# Designing a minibinder against cytosolic carboxypeptidase 1-like

The target is cytosolic carboxypeptidase 1-like from Diaphorina citri.

Target sequence: GLIEFCTRVLKKTPYFYCDFHGHSLKKNIFLYGCSSQESWLSSDKCRVENQVEFRMLSRLLEQCALSFDPKSSHYKIERSKESTARITIWREYGVVRSYTMES

Starting binder sequence: MSEEERELREFMESLQEIARRHDVEIHLAFNPDGNSVSALFSPEDPPAEPLKLLDVFRELLRRQ

Backbone model:
Amino acid sequence: GLIEFCTRVLKKTPYFYCDFHGHSLKKNIFLYGCSSQESWLSSDKCRVENQVEFRMLSRLLEQCALSFDPKSSHYKIERSKESTARITIWREYGVVRSYTMES
Amino acid sequence: MSEEERELREFMESLQEIARRHDVEIHLAFNPDGNSVSALFSPEDPPAEPLKLLDVFRELLRRQ
């Protein structure tokens, strides 16, 4: 898929991933990110984690998007969401800035 | 094609054009379930380039 193409053909580690669930940013945007400290899996919590890097997009949205809802947003890694691209890309490819944007 | 699919395609095209204008390498895929676009950003240079990515999102938001 997309991530395999970038790593195998382009020989680059991705910097940022976002899955846009919706086609408009006009209203009710919220964001799921990834924090090792908010993971259901205890082994993730042993990771050293920069507390600024994974917050990049949410900080921008807080400053720039009237439609952004921080109360609906979180950085949890939930067991029920383990098959999502956001979490797979974060854990398996080391992409700190991995998001799902809902709108 | 449904209205939702057309709007999603237009969103994808806008994101690609904005990224191009800001010299941000972007790879997009329309997800087969029909309701989302996956975007992968691979900057040419090291960490100094996150500012360009933020500019992409600022412009995307401004156009909405």

All structures and outcomes here are computed predictions, not laboratory measurements.

## 1. E25->K/A39->E

The starting design is the first reference. Its loop residue E25 forms a salt bridge with target K12, while A39, in strand 2, pairs with the backbone of target C18 and touches target F20. What does E25->K/A39->E do?

Predicted affinity decreases sharply, and the mutant cannot be placed reliably on the target. Lysine may repel target K12, and glutamate may bury a charge beside target F20, but the two effects cannot be separated.

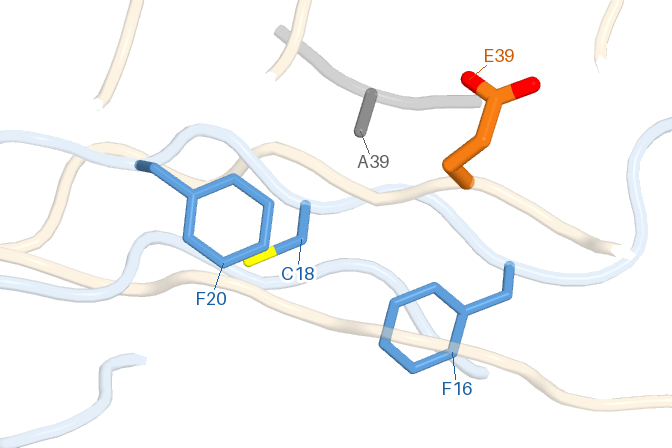
A39->E overlaid on the earlier pose, with the old side chain gray, the new one orange and target F16, C18 and F20 blue. In every panel, a dashed line is a polar contact in that particular model; the text goes by what most predictions agree on, which may be fewer bonds.

## 2. P50->A/F57->P

Binder P50, in a loop, rests on target Y15, and F57, in helix 2, sits among target F16, F20, L57 and L60. How does P50->A/F57->P fare?

This mutant is far inferior by the score and has no dependable bound arrangement. Proline probably both disrupts the helix and vacates a hydrophobic site, though P50->A may contribute.

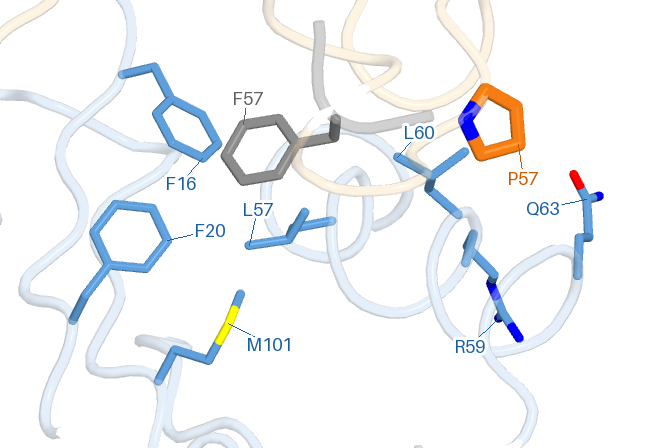
F57->P overlaid on the earlier pose, near target F16, F20, L57 and L60.

## 3. L54->H

In binder helix 2, L54 lies against target M56 and L60. What follows from the more polar L54->H?

Predicted affinity stays about level. Histidine retains target L60 but loses M56, while binder R58 and L61 lose target L60 and L61, respectively. These contacts appear individually dispensable, and the reference is unchanged.

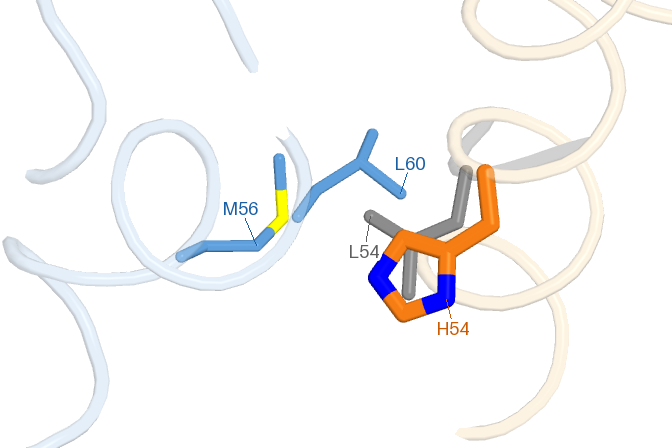
L54->H beside target M56 and L60.

## 4. L40->F/E44->D

Binder L40, in strand 2, touches target L2, I3, C6, P14 and Y17, and loop residue E44 forms a salt bridge with target K12. What is the effect of L40->F/E44->D?

By the score, it roughly ties with the reference and is not kept. Phenylalanine trades target L2 and I3 for L10 and I89, and the shorter D44 loses the salt bridge. Binder H27 also leaves target C6, and binder N35 loses its backbone bond to target G22. Gains and losses may cancel.

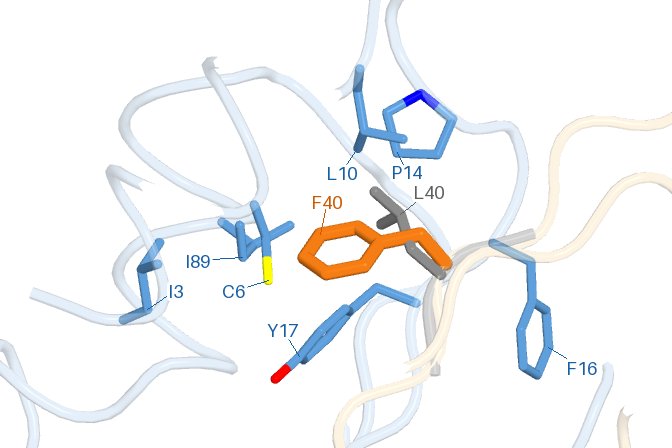
L40->F among target I3, C6, L10, P14, Y17 and I89.

## 5. L40->K/Q64->Y

Binder L40 occupies that largely hydrophobic patch, while the terminal Q64 touches target L25 and hydrogen-bonds to its backbone. What happens with L40->K/Q64->Y?

The pair is predicted to weaken binding. Lysine keeps target I3, P14 and Y17 but loses L2 and C6. Binder Y64 makes backbone bonds with target L25 and K26, and binder F57 and R58 both leave target L60. A charge in a nonpolar patch is a plausible cost, but either change could be responsible.

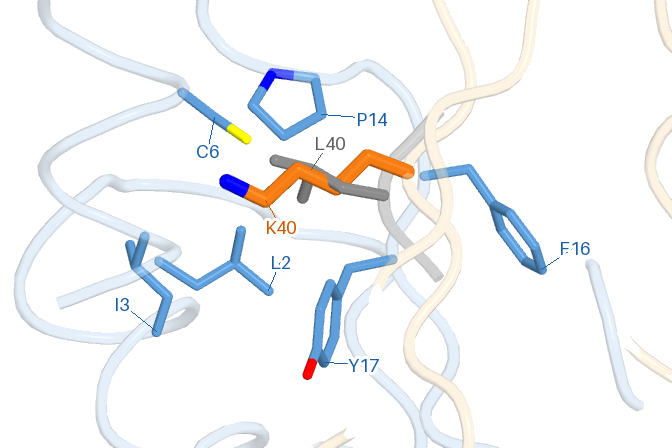
L40->K with target L2, I3, C6, P14 and Y17.

## 6. N35->Q

Binder N35, in strand 2, shares a backbone hydrogen bond with target G22. How does the longer side chain of N35->Q affect the design?

Predicted binding is essentially unchanged, and the reference stays. Glutamine makes the same bond, probably because it involves only main-chain atoms.

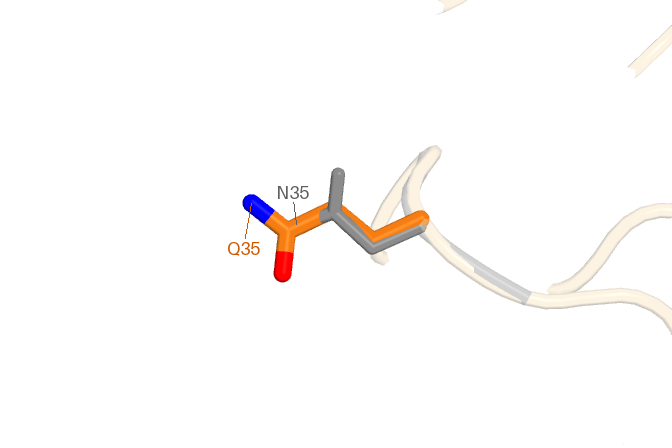
N35->Q, with no target residue near enough to draw.

## 7. F11->Y/N31->T

Binder F11, in helix 1, nestles against target F20, H23 and L25, and N31, in strand 1, hydrogen-bonds to target D19. Where does F11->Y/N31->T stand?

It is far inferior by the score. Tyrosine holds only target L25, and threonine makes no lasting contact. Elsewhere, binder S38 and F57 gain target D19 and M101, but binder H27, N35 and L53 lose target C6, G22 and M56, respectively. The added hydroxyl may fit poorly, although the lost N31 bond could also matter.

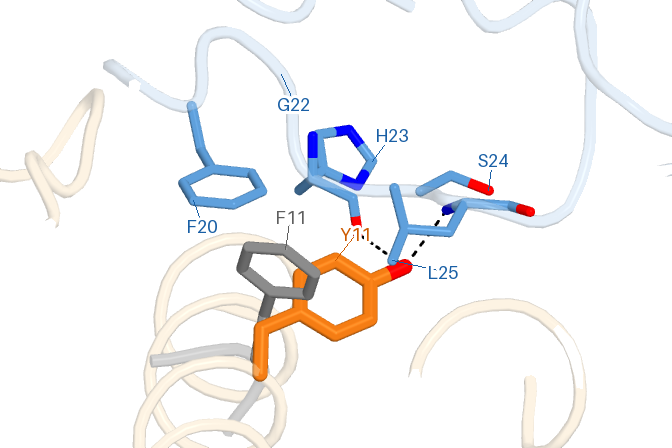
F11->Y near target F20, H23 and L25.

## 8. F57->R

The ring of binder F57 is surrounded by target F16, F20, L57 and L60. What does F57->R do on its own?

It is predicted to impair binding severely, and no trustworthy complex emerges. As with proline here, the likely problem is the loss of a large nonpolar group from a hydrophobic site, which also offers little to offset arginine's charge.

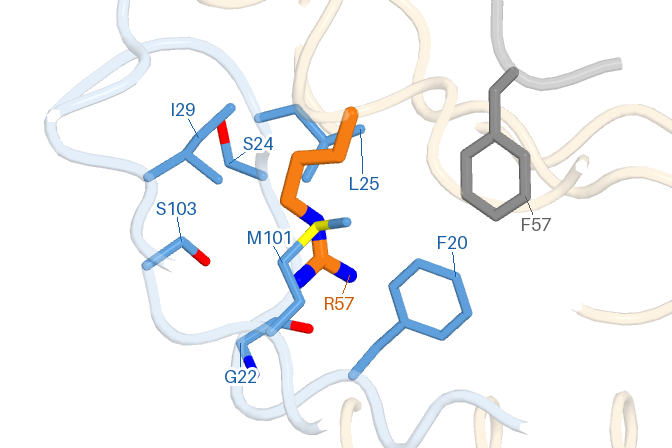
F57->R overlaid on the earlier pose, with target F20, L25, I29 and M101.

## 9. L40->M/E44->D

Binder L40 meets target L2, I3, C6, P14 and Y17, and binder E44 pairs with target K12. How does L40->M/E44->D compare?

Predicted affinity hardly moves, so neither change is adopted. Methionine preserves leucine's contacts and adds target I89, and this time D44 keeps the salt bridge. Binder S42 gains target K12, while binder N35 loses its bond to target G22. Both changes conserve the original chemistry, which may explain the tie.

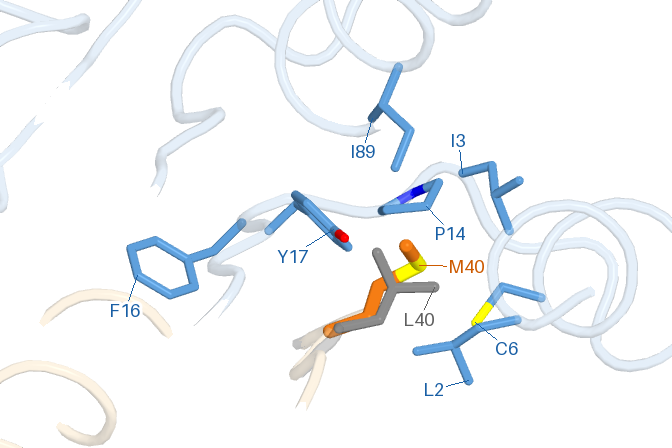
L40->M among target L2, I3, C6, P14, Y17 and I89.

## 10. L15->V/H27->T

Binder L15, in helix 1, reaches target F20, and H27, in strand 1, leans on target L2, C6 and L10. What comes of L15->V/H27->T?

Predicted affinity decreases. Valine has no stable target contact, and threonine retains only target L2. Both side chains seem too short to span the gap, though their shares of the loss are unknown.

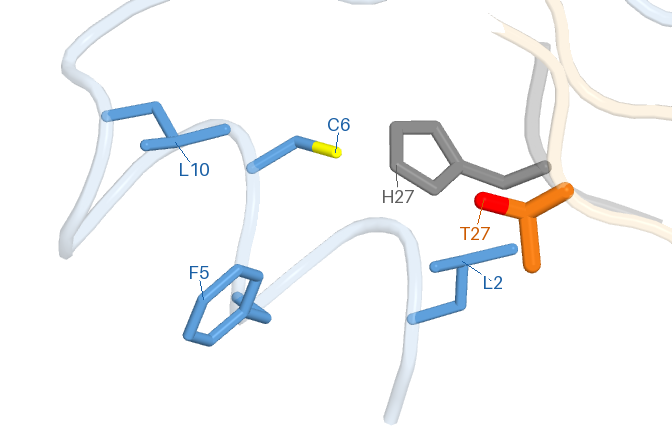
H27->T facing target L2, F5, C6 and L10.

## 11. S42->F/L61->I

Binder loop residue S42 only grazes target C6, K12, P14 and Y15. In helix 2, binder L61 contacts target L25, L61, C64 and A65. What does S42->F/L61->I bring?

It is predicted to strengthen binding, and both changes enter the new reference. Phenylalanine settles against target C6, K12, T13 and P14, and binder E25 adds packing against target K12. Isoleucine loses target L25 but keeps the rest. The ring plausibly fills space that serine leaves empty, though neither change is isolated here.

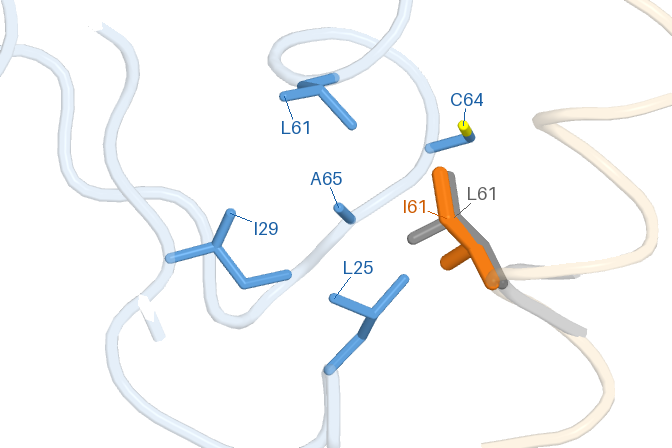
L61->I near target L25, L61, C64 and A65.

## 12. F42->R

Binder F42 now covers target C6, K12, T13 and P14. What is the result of F42->R?

The mutant is inferior by the score. Arginine touches target C6, L10 and K12 and hydrogen-bonds to the K12 backbone, and binder I61 picks up target L25. However, binder E25 loses its packing and salt bridge with target K12. A positive charge beside that lysine probably suits the site less well than a neutral ring.

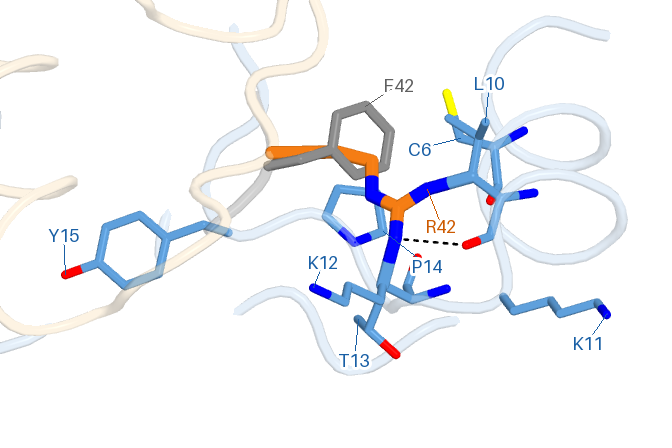
F42->R with target C6, L10, K12, T13 and P14.

## 13. L8->G/F11->Y

In helix 1 of the reference, L8 touches target H23, and F11 touches target F20 and H23. How does L8->G/F11->Y perform?

Predicted affinity decreases steeply. Glycine scarcely reaches target H23, while tyrosine keeps both neighbors. Binder N35 gains a hydrogen bond to target H23, as do binder S36 and S38 to target D19, but binder A39 and L53 lose packing against target F20 and M56, respectively. Glycine may loosen the helix. Both mutants carrying F11->Y fare badly, which casts suspicion on it without isolating it.

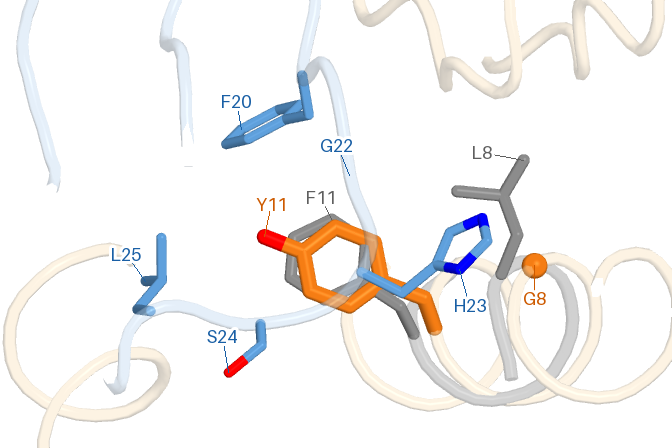
L8->G/F11->Y beside target F20, H23 and L25.

## 14. R58->H

Binder R58, in helix 2, rests against target L60. What does R58->H do?

The score puts it about level with the reference, which is retained. Histidine contacts target C64 instead, and binder E25 loses its packing against target K12. One modest contact may simply replace another.

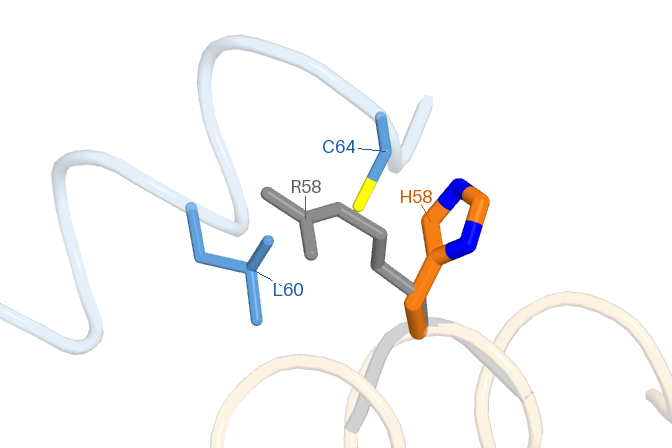
R58->H with target L60 and C64.

## 15. H27->Y/F42->N

In the reference, H27 touches target C6 and L10, and F42 lies over target C6, K12, T13 and P14. What follows from H27->Y/F42->N?

The pair is predicted to impair binding greatly. Tyrosine meets target L2 and L10, while asparagine merely brushes target K12 and Y15. Binder E25 and I61 lose packing against target K12 and C64, and binder N35 loses its bond to target G22. Losing the F42 ring is a likely cause, consistent with F42->R, but H27->Y may add to the damage.

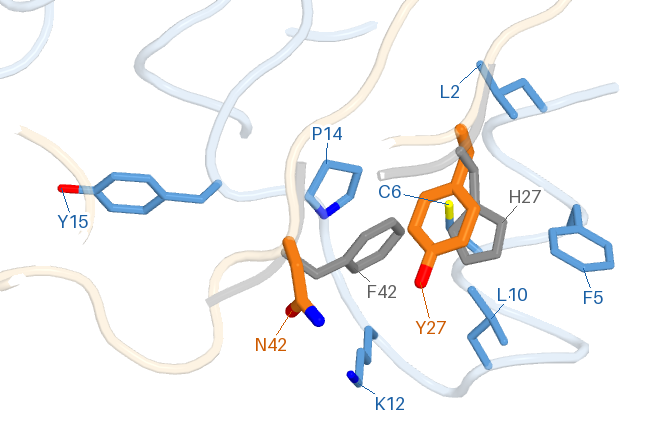
H27->Y/F42->N near target L2, C6, L10, K12, P14 and Y15.

## 16. P43->M

Binder loop residue P43 sits on target Y15. How does P43->M compare with the reference?

There is little difference in predicted affinity, and proline stays. Methionine also contacts target Y15, while binder F57 gains target M101 and binder I61 loses target C64. Either nonpolar side chain seems adequate here.

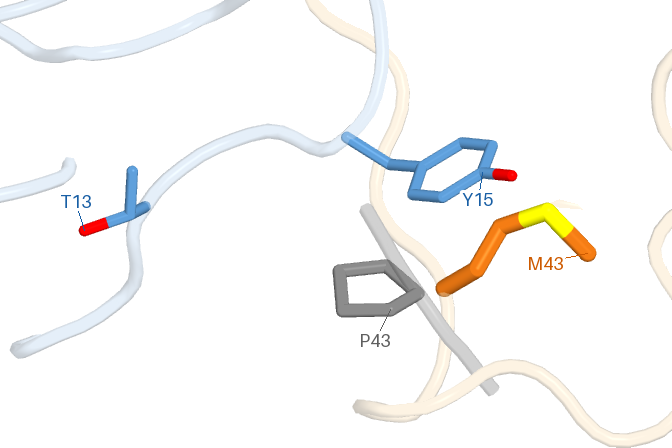
P43->M beside target T13 and Y15.

## 17. L40->Y

Binder L40 still contacts target L2, I3, C6, P14 and Y17. What is the effect of L40->Y?

It is predicted to improve binding, and this mutant becomes the reference. Tyrosine exchanges target C6 for I89 and keeps the others. Binder H27 regains target L2, and binder G34 and S36 gain hydrogen bonds to target H21 and D19. Binder N31 loses its bond to target D19, and binder E25 and L53 lose some packing.

Reaching target I89 is unlikely to be the whole reason, since phenylalanine and methionine also do so without a gain, albeit alongside E44->D in an earlier reference. A ring that also retains target L2 and I3 may fit better, but the contacts reveal no specific role for the hydroxyl.

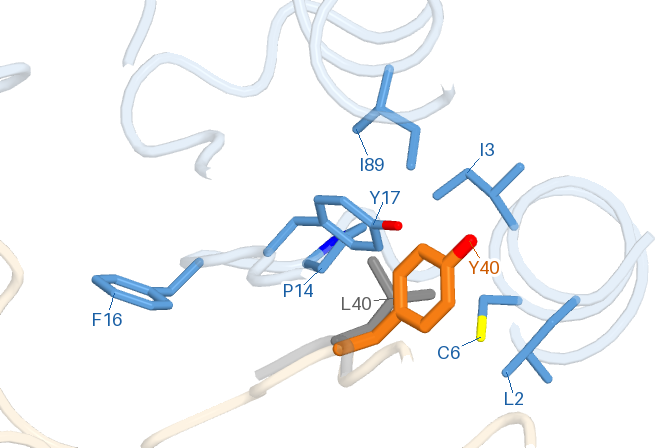
L40->Y among target L2, I3, C6, P14, Y17 and I89.

## What the target wants from a binder

The best design overall carries L40->Y/S42->F/L61->I. It is far superior to the start by the score, and its interface is predicted with confidence.

Final sequence: MSEEERELREFMESLQEIARRHDVEIHLAFNPDGNSVSAYFFPEDPPAEPLKLLDVFRELIRRQ

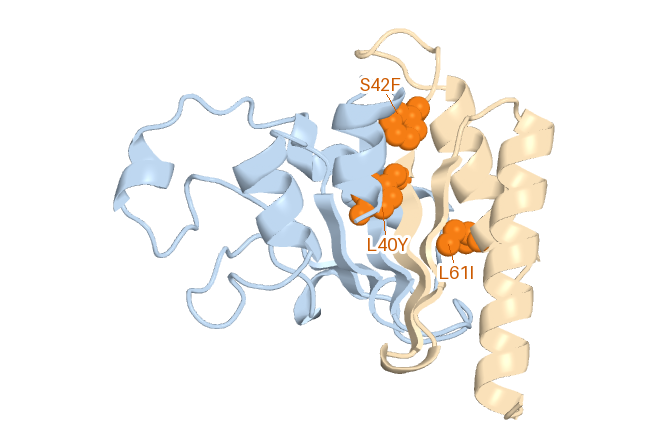
The final complex, with the target pale blue, the binder pale orange and side chains that differ from the start as orange spheres.

The predictions favor a binder whose strand 2 pairs, through the backbones of N35, V37, A39 and F41, with the target stretch from Y15 to G22. Around target F16 and F20, they favor nonpolar binder side chains, most clearly F57. Paired changes suggest, less firmly, keeping binder A39, L15 and F11 there, and L8 against target H23.

Near the target's first helix and the loop after it, the predictions favor aromatic binder residues, tyrosine at 40 and phenylalanine at 42, with H27 alongside and an acidic E25 facing target K12. Binder I61 is carried along without separate evidence of benefit, and positions 35, 43, 44, 54 and 58 tolerate the changes tried.

The predictions disfavor charges in the hydrophobic patches or positive charges beside target K12. They also argue, through paired changes only, against proline or glycine within the binder's helices, shorter side chains at 15 and 27, and tyrosine at 11.